# Editing a minibinder against a bacterial HIT domain-containing protein

Target, a bacterial HIT domain-containing protein: MDHVDFNCIFCAIAAKRAPAALVYESSDALAFLDIHPITQGHVLIIPKKHCRNVFDIDDASGKSAMHAARVVARAMRIGFNADGMNLFQSSERAGGQDVFHFHFHLIPRFQGDGLMARDGNDRLMRWRARGNPTPAELDAIAEKIRAQIIEDPAQSAAEDE

Starting binder: SREEFYEKLKKRMKKEYGDVTDEEVEEAFDNFEDLVKNYVYMPYDDKSADWFMEWYKEYRKNR

Predicted complex (target, then binder):
């Protein structure tokens, strides 16, 4: 019961009741495309368990979400030839959270993309949507990312290295 | 269409619950649309209708 919120859209996505352009799925985490991306390939990463934000996420859910972020970020770096990446999570309304289910934003960055400005020693990130891709465009982007994912079935064996 | 989807849900809601007014159908549908609008492109199909009915079951408990 406390692992599911029926008014949570991300719980609905995790349960496969709501559609999403899926990029990666593990047993405990899910990655899918934002429908109002800041850059092409803007991914949201959630634990499947309903955790509100950084203040209450359990270690297993956090590890699973971070693992998914690493896998997807590496795939997007190759698939989009990204020059950089932002990974962030916002907690509570004061931090900018608008859906109260823990989610990472993973945003590929490109030299000259205009999302970071400097004013003296200050750095300003301009967080605004840059596109409204169609469902078909989102599916194509998701497929491009999935094609670069290295799911490592030897991950457990590689830990011995 | 959206209109056909709405009318199918209204029929299902009234058949299953019996005490649902037209005003409650409209309110529930608007709240459901608000839930999905920024994160999901929801098709007007049977799967979405089934999801709505599952959501509405819980929505009713808290109305």
């Amino acid at each position: 019961m406390d692992h599911v919120d029926f008014n949570c859209i991300f719980c609905a996505i995790a349960a496969k009741r709501a559609p999403a352009a899926l990029v990666y799925e593990s047993s405990d985490a899910l990655a899918f495309l934002d429908i109002h991306p800041i850059t092409q390939g803007h991914v949201l990463i959630i634990p499947k368990k309903h955790c509100r934000n950084v203040f209450d996420i359990d270690d297993a859910s956090g590890k699973s979400a971070m693992h998914a972020a690493r896998v997807v970020a590496r795939a997007m770096r190759i698939g989009f030839n990204a020059d950089g990446m932002n990974l962030f999570q916002s907690s509570e309304r004061a931090g900018g959270q608008d859906v109260f289910h823990f989610h990472f934003h993973l945003i590929p960055r490109f030299q000259g993309d205009g999302l970071m400005a400097r004013d003296g020693n200050d750095r300003l990130m301009r967080w605004r949507a840059r596109g409204n891709p169609t469902p078909a465009e989102l599916d194509a982007i998701a497929e491009k990312i999935r094609a670069q994912i290295i799911e490592d079935p030897a991950q457990s064996a590689a830990e011995d290295e | 269409s959206r209109e056909e989807f709405y009318e199918k849900l209204k029929k299902r809601m009234k058949k299953e619950y019996g005490d649902v007014t037209d005003e409650e159908v409209e309110e529930a549908f608007d709240n459901f649309e608000d839930l999905v609008k920024n994160y999901v492109y929801m098709p007007y199909d049977d799967k979405s209708a089934d999801w709505f009915m599952e959501w509405y079951k819980e929505y009713r408990k808290n109305r």

All structures and binding outcomes here were predicted by computation, not measured.

## Step 1: K47Y and E58R

Both edits fell in the binder's third helix, where Lys47 had no consistent target contact and Glu58 lay against the target's Phe6. The pair gave a predicted loss, and the starting design remained the parent sequence. The variant could not be placed reliably on the target, and this step alone could not say which edit was responsible.

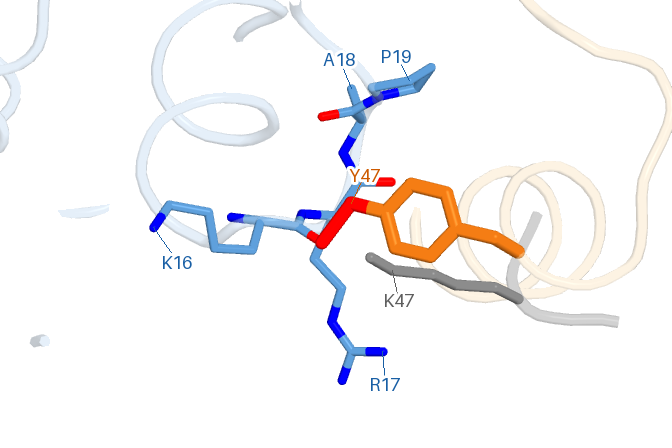
K47Y near the target's Lys16, Arg17, Ala18 and Pro19, with the old side chain in gray, the new one in orange and target residues in blue. These views use one predicted model apiece and draw its polar contacts as dashes; the text counts only contacts that most of the models share.

## Step 2: K47Y

The binder's Lys47, without a steady partner on the target, became tyrosine while Glu58 stayed in place. This too was a predicted loss and was dropped. The binding pose was again uncertain, so K47Y was harmful by itself, though the contacts did not show why.

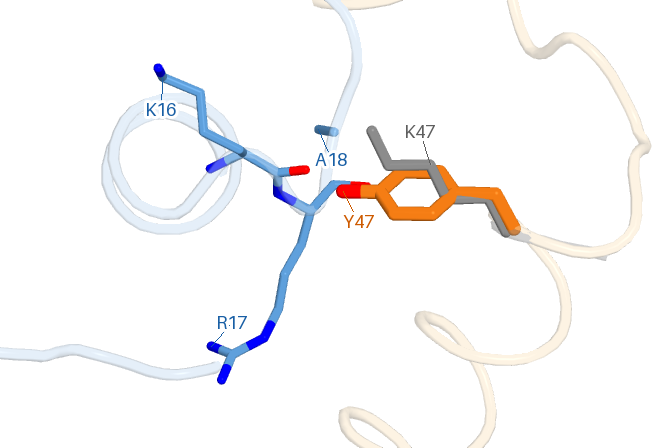
K47Y overlaid on the earlier design's pose, near the target's Lys16, Arg17 and Ala18.

## Step 3: L35M

Leu35, in the binder's second helix, rested against the target's Asn7 and Ile9. Changing it to methionine produced a large predicted gain, and the variant became the parent sequence. Met35 touched the same residues, so the benefit probably came from fit: an unbranched, flexible side chain may settle against Ile9 more closely than forked leucine can.

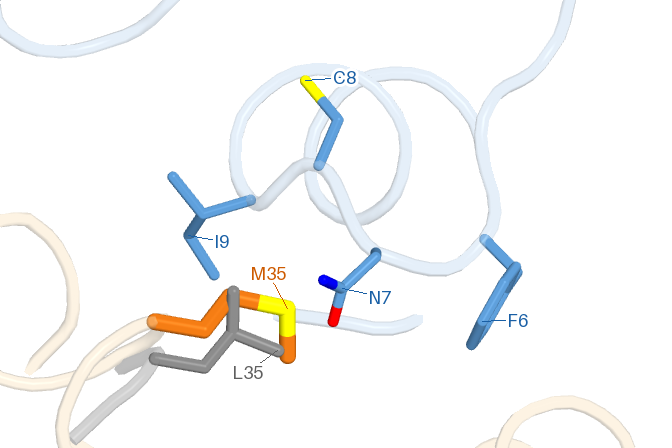
L35M beside the target's Phe6, Asn7, Cys8 and Ile9.

## Step 4: N62Y

Near the end of the binder's third helix, Asn62 only grazed the target's Phe6. Tyrosine here brought a predicted gain and joined Met35 in the parent sequence. Tyr62 made proper contact with Phe6, likely because its longer, aromatic side chain could cover a nonpolar ring that a small amide hardly reached.

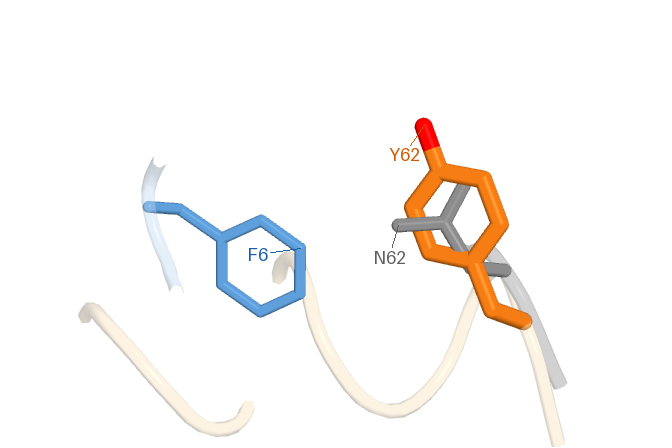
N62Y beside the target's Phe6.

## Step 5: V40Y

Val40, in the binder loop between the second and third helices, nestled among the target's Ile9, Ile13, Ala18 and Pro19. A large predicted loss followed its replacement with tyrosine, and the edit was discarded. No dependable pose emerged, which suggested that this nonpolar pocket had no room for an aromatic ring.

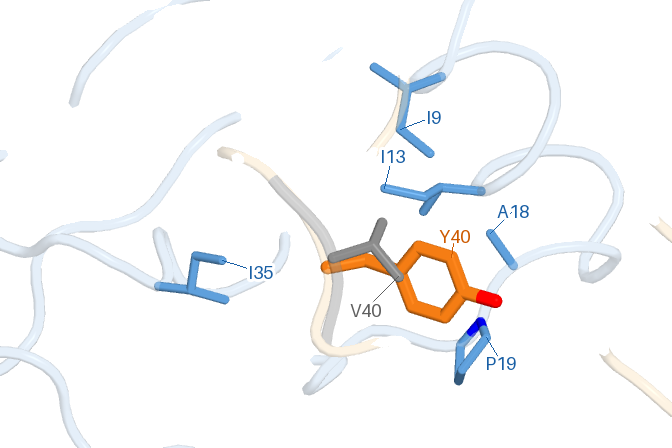
V40Y among the target's Ile9, Ile13, Ala18, Pro19 and Ile35.

## Step 6: Y39M

In the parent sequence, the binder's loop residue Tyr39 touched the target's Ile9, Phe10, Leu44 and Val99 and hydrogen-bonded to its Asp98. Methionine gave a predicted loss and was not kept. Met39 still reached Ile9 and Val99 but gave up the rest, and the binder's neighboring Val40 lost touch with the target's Ala18. Greasy character alone apparently could not replace a broad ring tipped with a hydroxyl.

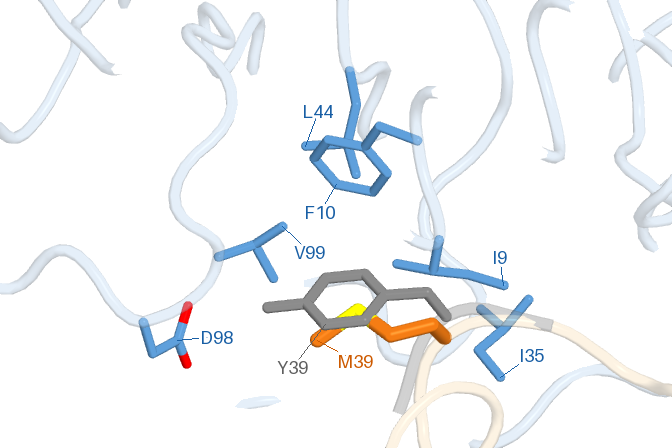
Y39M among the target's Ile9, Phe10, Ile35, Leu44, Asp98 and Val99.

## Step 7: Y39N

The same binder tyrosine, with its nonpolar contacts and its bond to the target's Asp98, was changed to asparagine. The predicted loss was large, so Tyr39 stayed. Asn39 touched only the target's Ile9. It was probably too short to reach Asp98 and too polar to preserve the hydrophobic packing that methionine had partly retained.

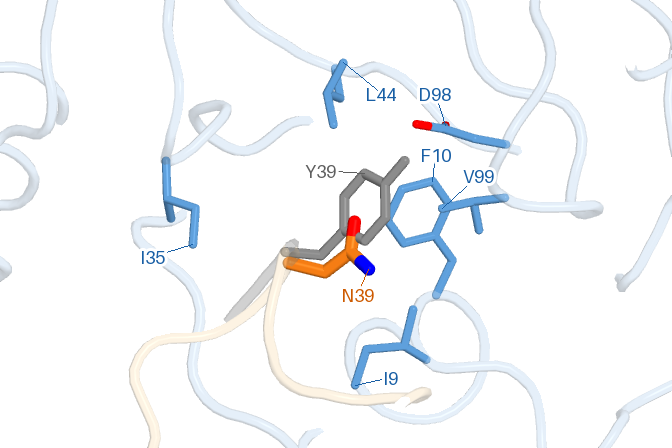
Y39N among the target's Ile9, Phe10, Ile35, Leu44, Asp98 and Val99.

## Step 8: Y41D

Tyr41, also in the binder's loop, lay against the target's Ile35, Pro135 and Leu138 and hydrogen-bonded to the backbone of its Pro133. Aspartate resulted in a predicted loss, leaving the parent sequence unchanged. Asp41 kept Ile35 and Pro135 but lost Leu138 and the hydrogen bond, while the binder's Tyr39 came away from the target's Leu44. A short, charged group was likely a poor match for this nonpolar patch.

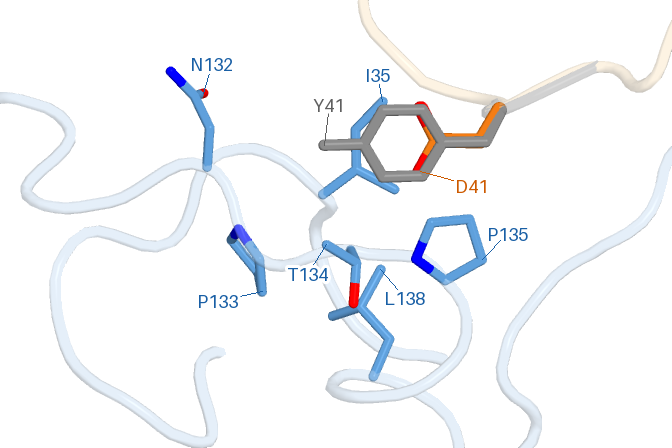
Y41D beside the target's Ile35, Asn132, Pro133, Thr134, Pro135 and Leu138.

## Step 9: F29Y and E54Y

Phe29, in the binder's second helix, had no lasting contact with the target, while Glu54, in the third, formed a salt bridge with the target's Arg17. Together the edits yielded a predicted gain, and both entered the parent sequence.

Tyr29 stayed off the interface, Tyr54 lay against Arg17, and the binder's Tyr39 lost its contact with the target's Leu44. An aromatic ring can pair well with arginine through stacking or cation-pi attraction, which may have outweighed an exposed salt bridge. Neither edit was tested alone, however, so the credit could not be assigned.

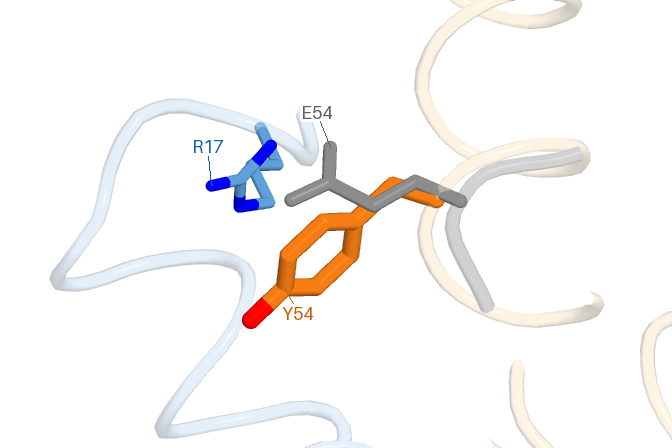
E54Y beside the target's Arg17.

## Step 10: M35I

The binder's Met35, in contact with the target's Asn7 and Ile9, was swapped for isoleucine. This caused a large predicted loss, and methionine was retained. The variant had no trustworthy pose. Since leucine, isoleucine and methionine are all hydrophobic and similar in size, shape was the likely difference: isoleucine branches right next to the backbone, which may crowd the contact and suits a helix less well.

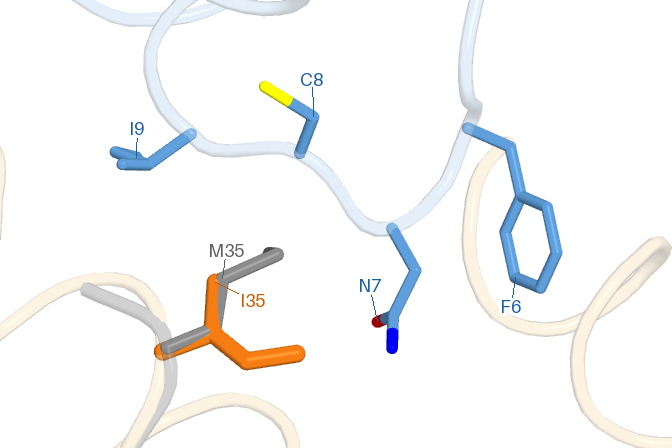
M35I overlaid on the earlier design's pose, beside the target's Phe6, Asn7, Cys8 and Ile9.

## Step 11: V40A and K47F

The binder's Val40 occupied the target pocket of Ile9, Ile13, Ala18 and Pro19, and its Lys47 by now hydrogen-bonded to the backbone of the target's Lys16. The double edit was a large predicted loss and was set aside. Its position on the target was unresolved. Alanine may have underfilled the pocket, and phenylalanine cannot make lysine's side-chain hydrogen bond, but the two effects could not be separated.

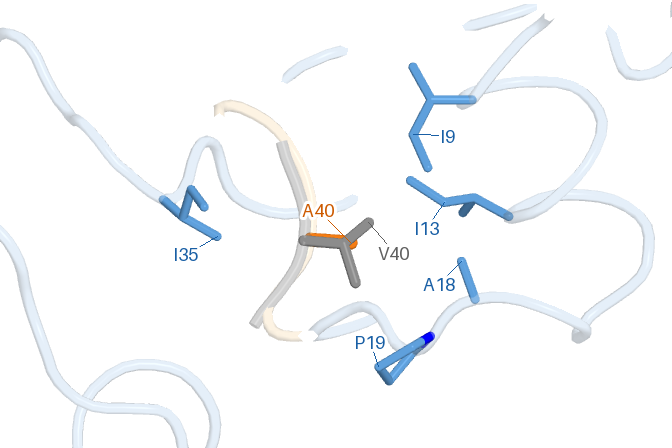
V40A among the target's Ile9, Ile13, Ala18, Pro19 and Ile35.

## Step 12: Y54V and Y62S

These edits replaced two tyrosines in the binder's third helix, Tyr54 against the target's Arg17 and Tyr62 against its Phe6. With a predicted loss as the result, both tyrosines stayed. Val54 still touched Arg17, but Ser62 only brushed Phe6, much as asparagine had. That agreed with step 4 on the value of a ring at position 62, although Y54V may also have contributed.

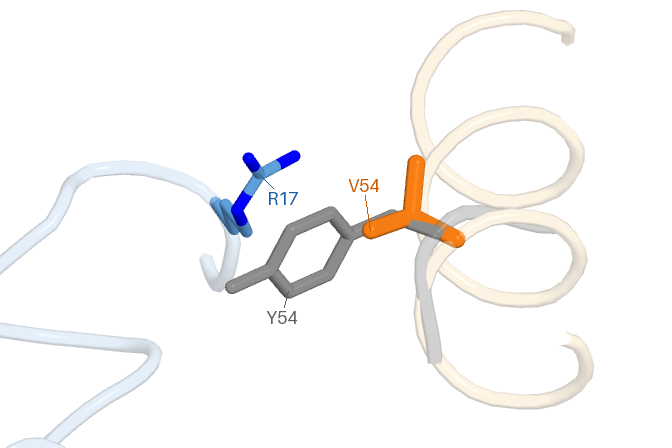
Y54V beside the target's Arg17.

## Step 13: W55S

Trp55, in the binder's third helix, leaned on the target's Phe6 and hydrogen-bonded to its Asn7. Serine led to a large predicted loss and was rejected. The complex could no longer be modelled with confidence. Serine presumably offered too little surface for Phe6 and too little reach for Asn7.

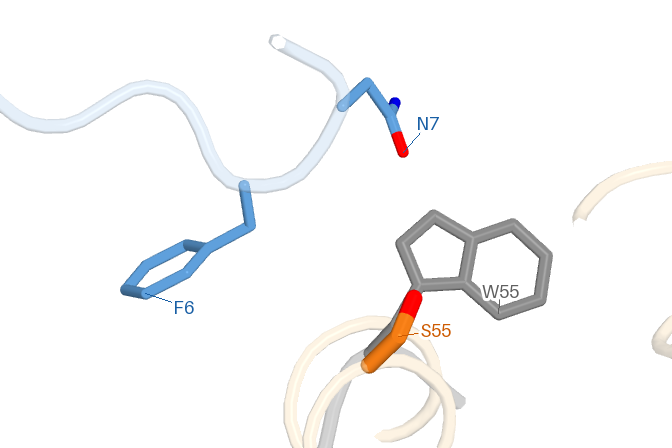
W55S beside the target's Phe6 and Asn7.

## Step 14: Y59R

One helical turn further along the binder, Tyr59 made only glancing contact with the target's Phe6. Arginine came out as a predicted loss, and the parent sequence stood. Arg59 actually made fuller contact with Phe6, so the contacts did not explain the result. The tyrosine may have helped support the binder's own fold.

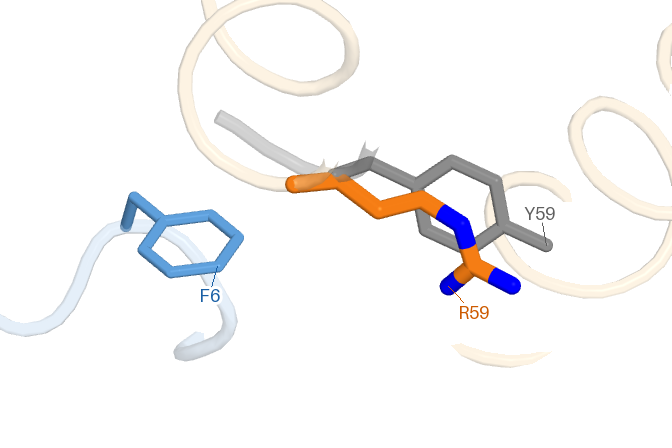
Y59R beside the target's Phe6.

## Step 15: V40M

Methionine replaced the binder's Val40 in the pocket lined by the target's Ile9, Ile13, Ala18 and Pro19. The outcome was a large predicted loss, so valine remained. Met40 kept the other pocket contacts but missed Ile13, and the binder's Val36 came into contact with the target's Ile9, hinting at a small shift. Taken with the tyrosine and alanine variants, this suggested that the pocket needed valine's compact, branched shape.

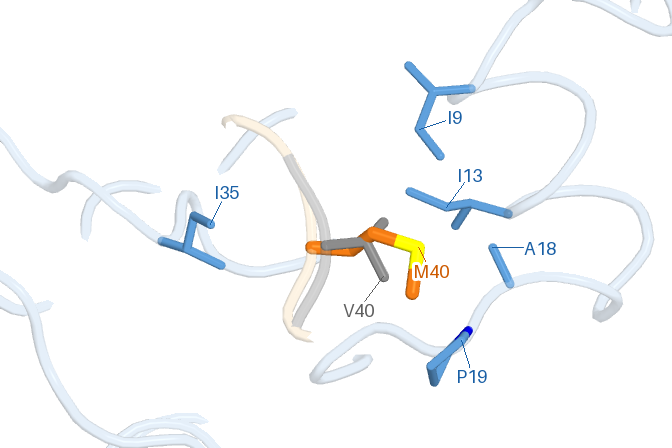
V40M among the target's Ile9, Ile13, Ala18, Pro19 and Ile35.

## Step 16: P43Y and E58D

Pro43, in the binder's loop, just skimmed the target's Pro19, and Glu58, in the third helix, touched the target's Phe6. A large predicted loss ruled out this pair. No reliable pose was found. Removing proline may have loosened the binding loop, and aspartate is shorter and less helix-friendly than glutamate, but neither edit was tried alone.

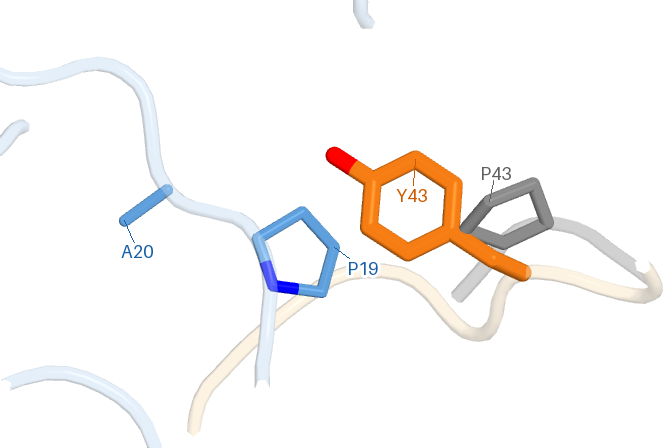
P43Y overlaid on the earlier design's pose, near the target's Pro19 and Ala20.

## Step 17: W55L

The binder's Trp55, which touched the target's Phe6 and hydrogen-bonded to its Asn7, became leucine. The edit gave a large predicted loss and was not carried forward. As with serine, the pose was uncertain. Neither a small polar residue nor an aliphatic one sufficed, so the site probably needed tryptophan's combination of a broad ring and a hydrogen-bond donor.

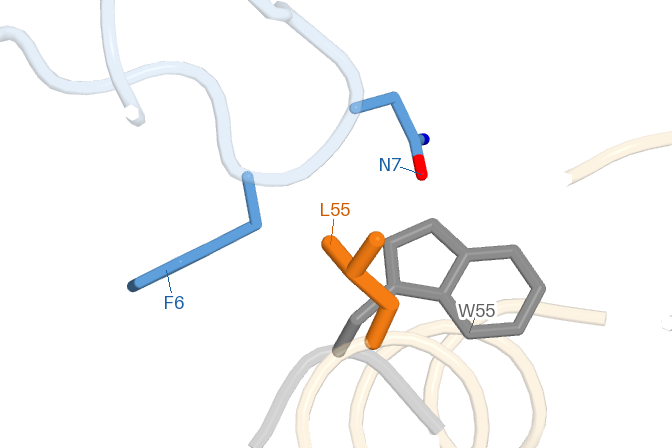
W55L beside the target's Phe6 and Asn7.

## The final design

The best design was the parent sequence from step 9, carrying F29Y, L35M, E54Y and N62Y. It showed a large predicted gain over the start, with a confidently modelled interface.

Final binder: SREEFYEKLKKRMKKEYGDVTDEEVEEAYDNFEDMVKNYVYMPYDDKSADWFMYWYKEYRKYR

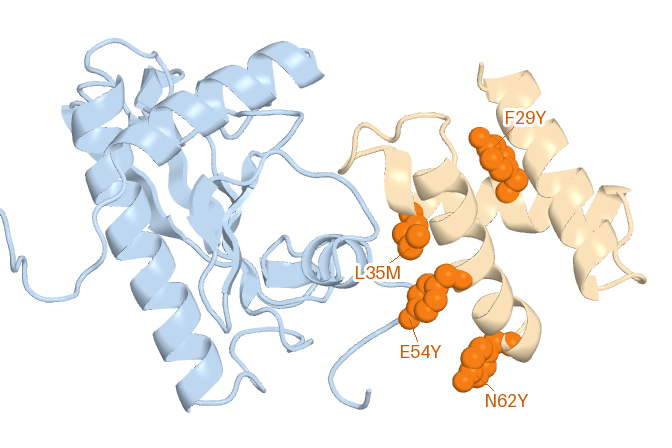
The final complex, with the target in pale blue, the binder in pale orange and side chains that differ from the start as orange spheres.

## What this target wants from a binder

The predictions favored a close nonpolar fit around the target's Ile9, which was touched by the binder's Met35, Tyr39, Val40 and Trp51. Shape mattered: flexible methionine was preferred at position 35 and compact valine at 40. Trp51, which also met the target's Ala12, Arg17 and Ala18, was never edited.

They also favored aromatic residues that both pack and hydrogen-bond: the binder's Tyr39 with the target's Asp98, Tyr41 with the backbone of the target's Pro133, and Trp55 with the target's Asn7. The target's Phe6 was best served by a ring at binder position 62, alongside Trp55 and Glu58. Tyrosine at 54, against the target's Arg17, was favored only in combination with F29Y.

The predictions argued against isoleucine at binder position 35, larger residues at 40, non-aromatic replacements at 39, 41 and 55, and arginine at 59. Lysine was preferred to an aromatic residue at 47, where it bonded to the backbone of the target's Lys16. Evidence against shrinking Val40 or changing Pro43 or Glu58 came only from paired edits and was less certain.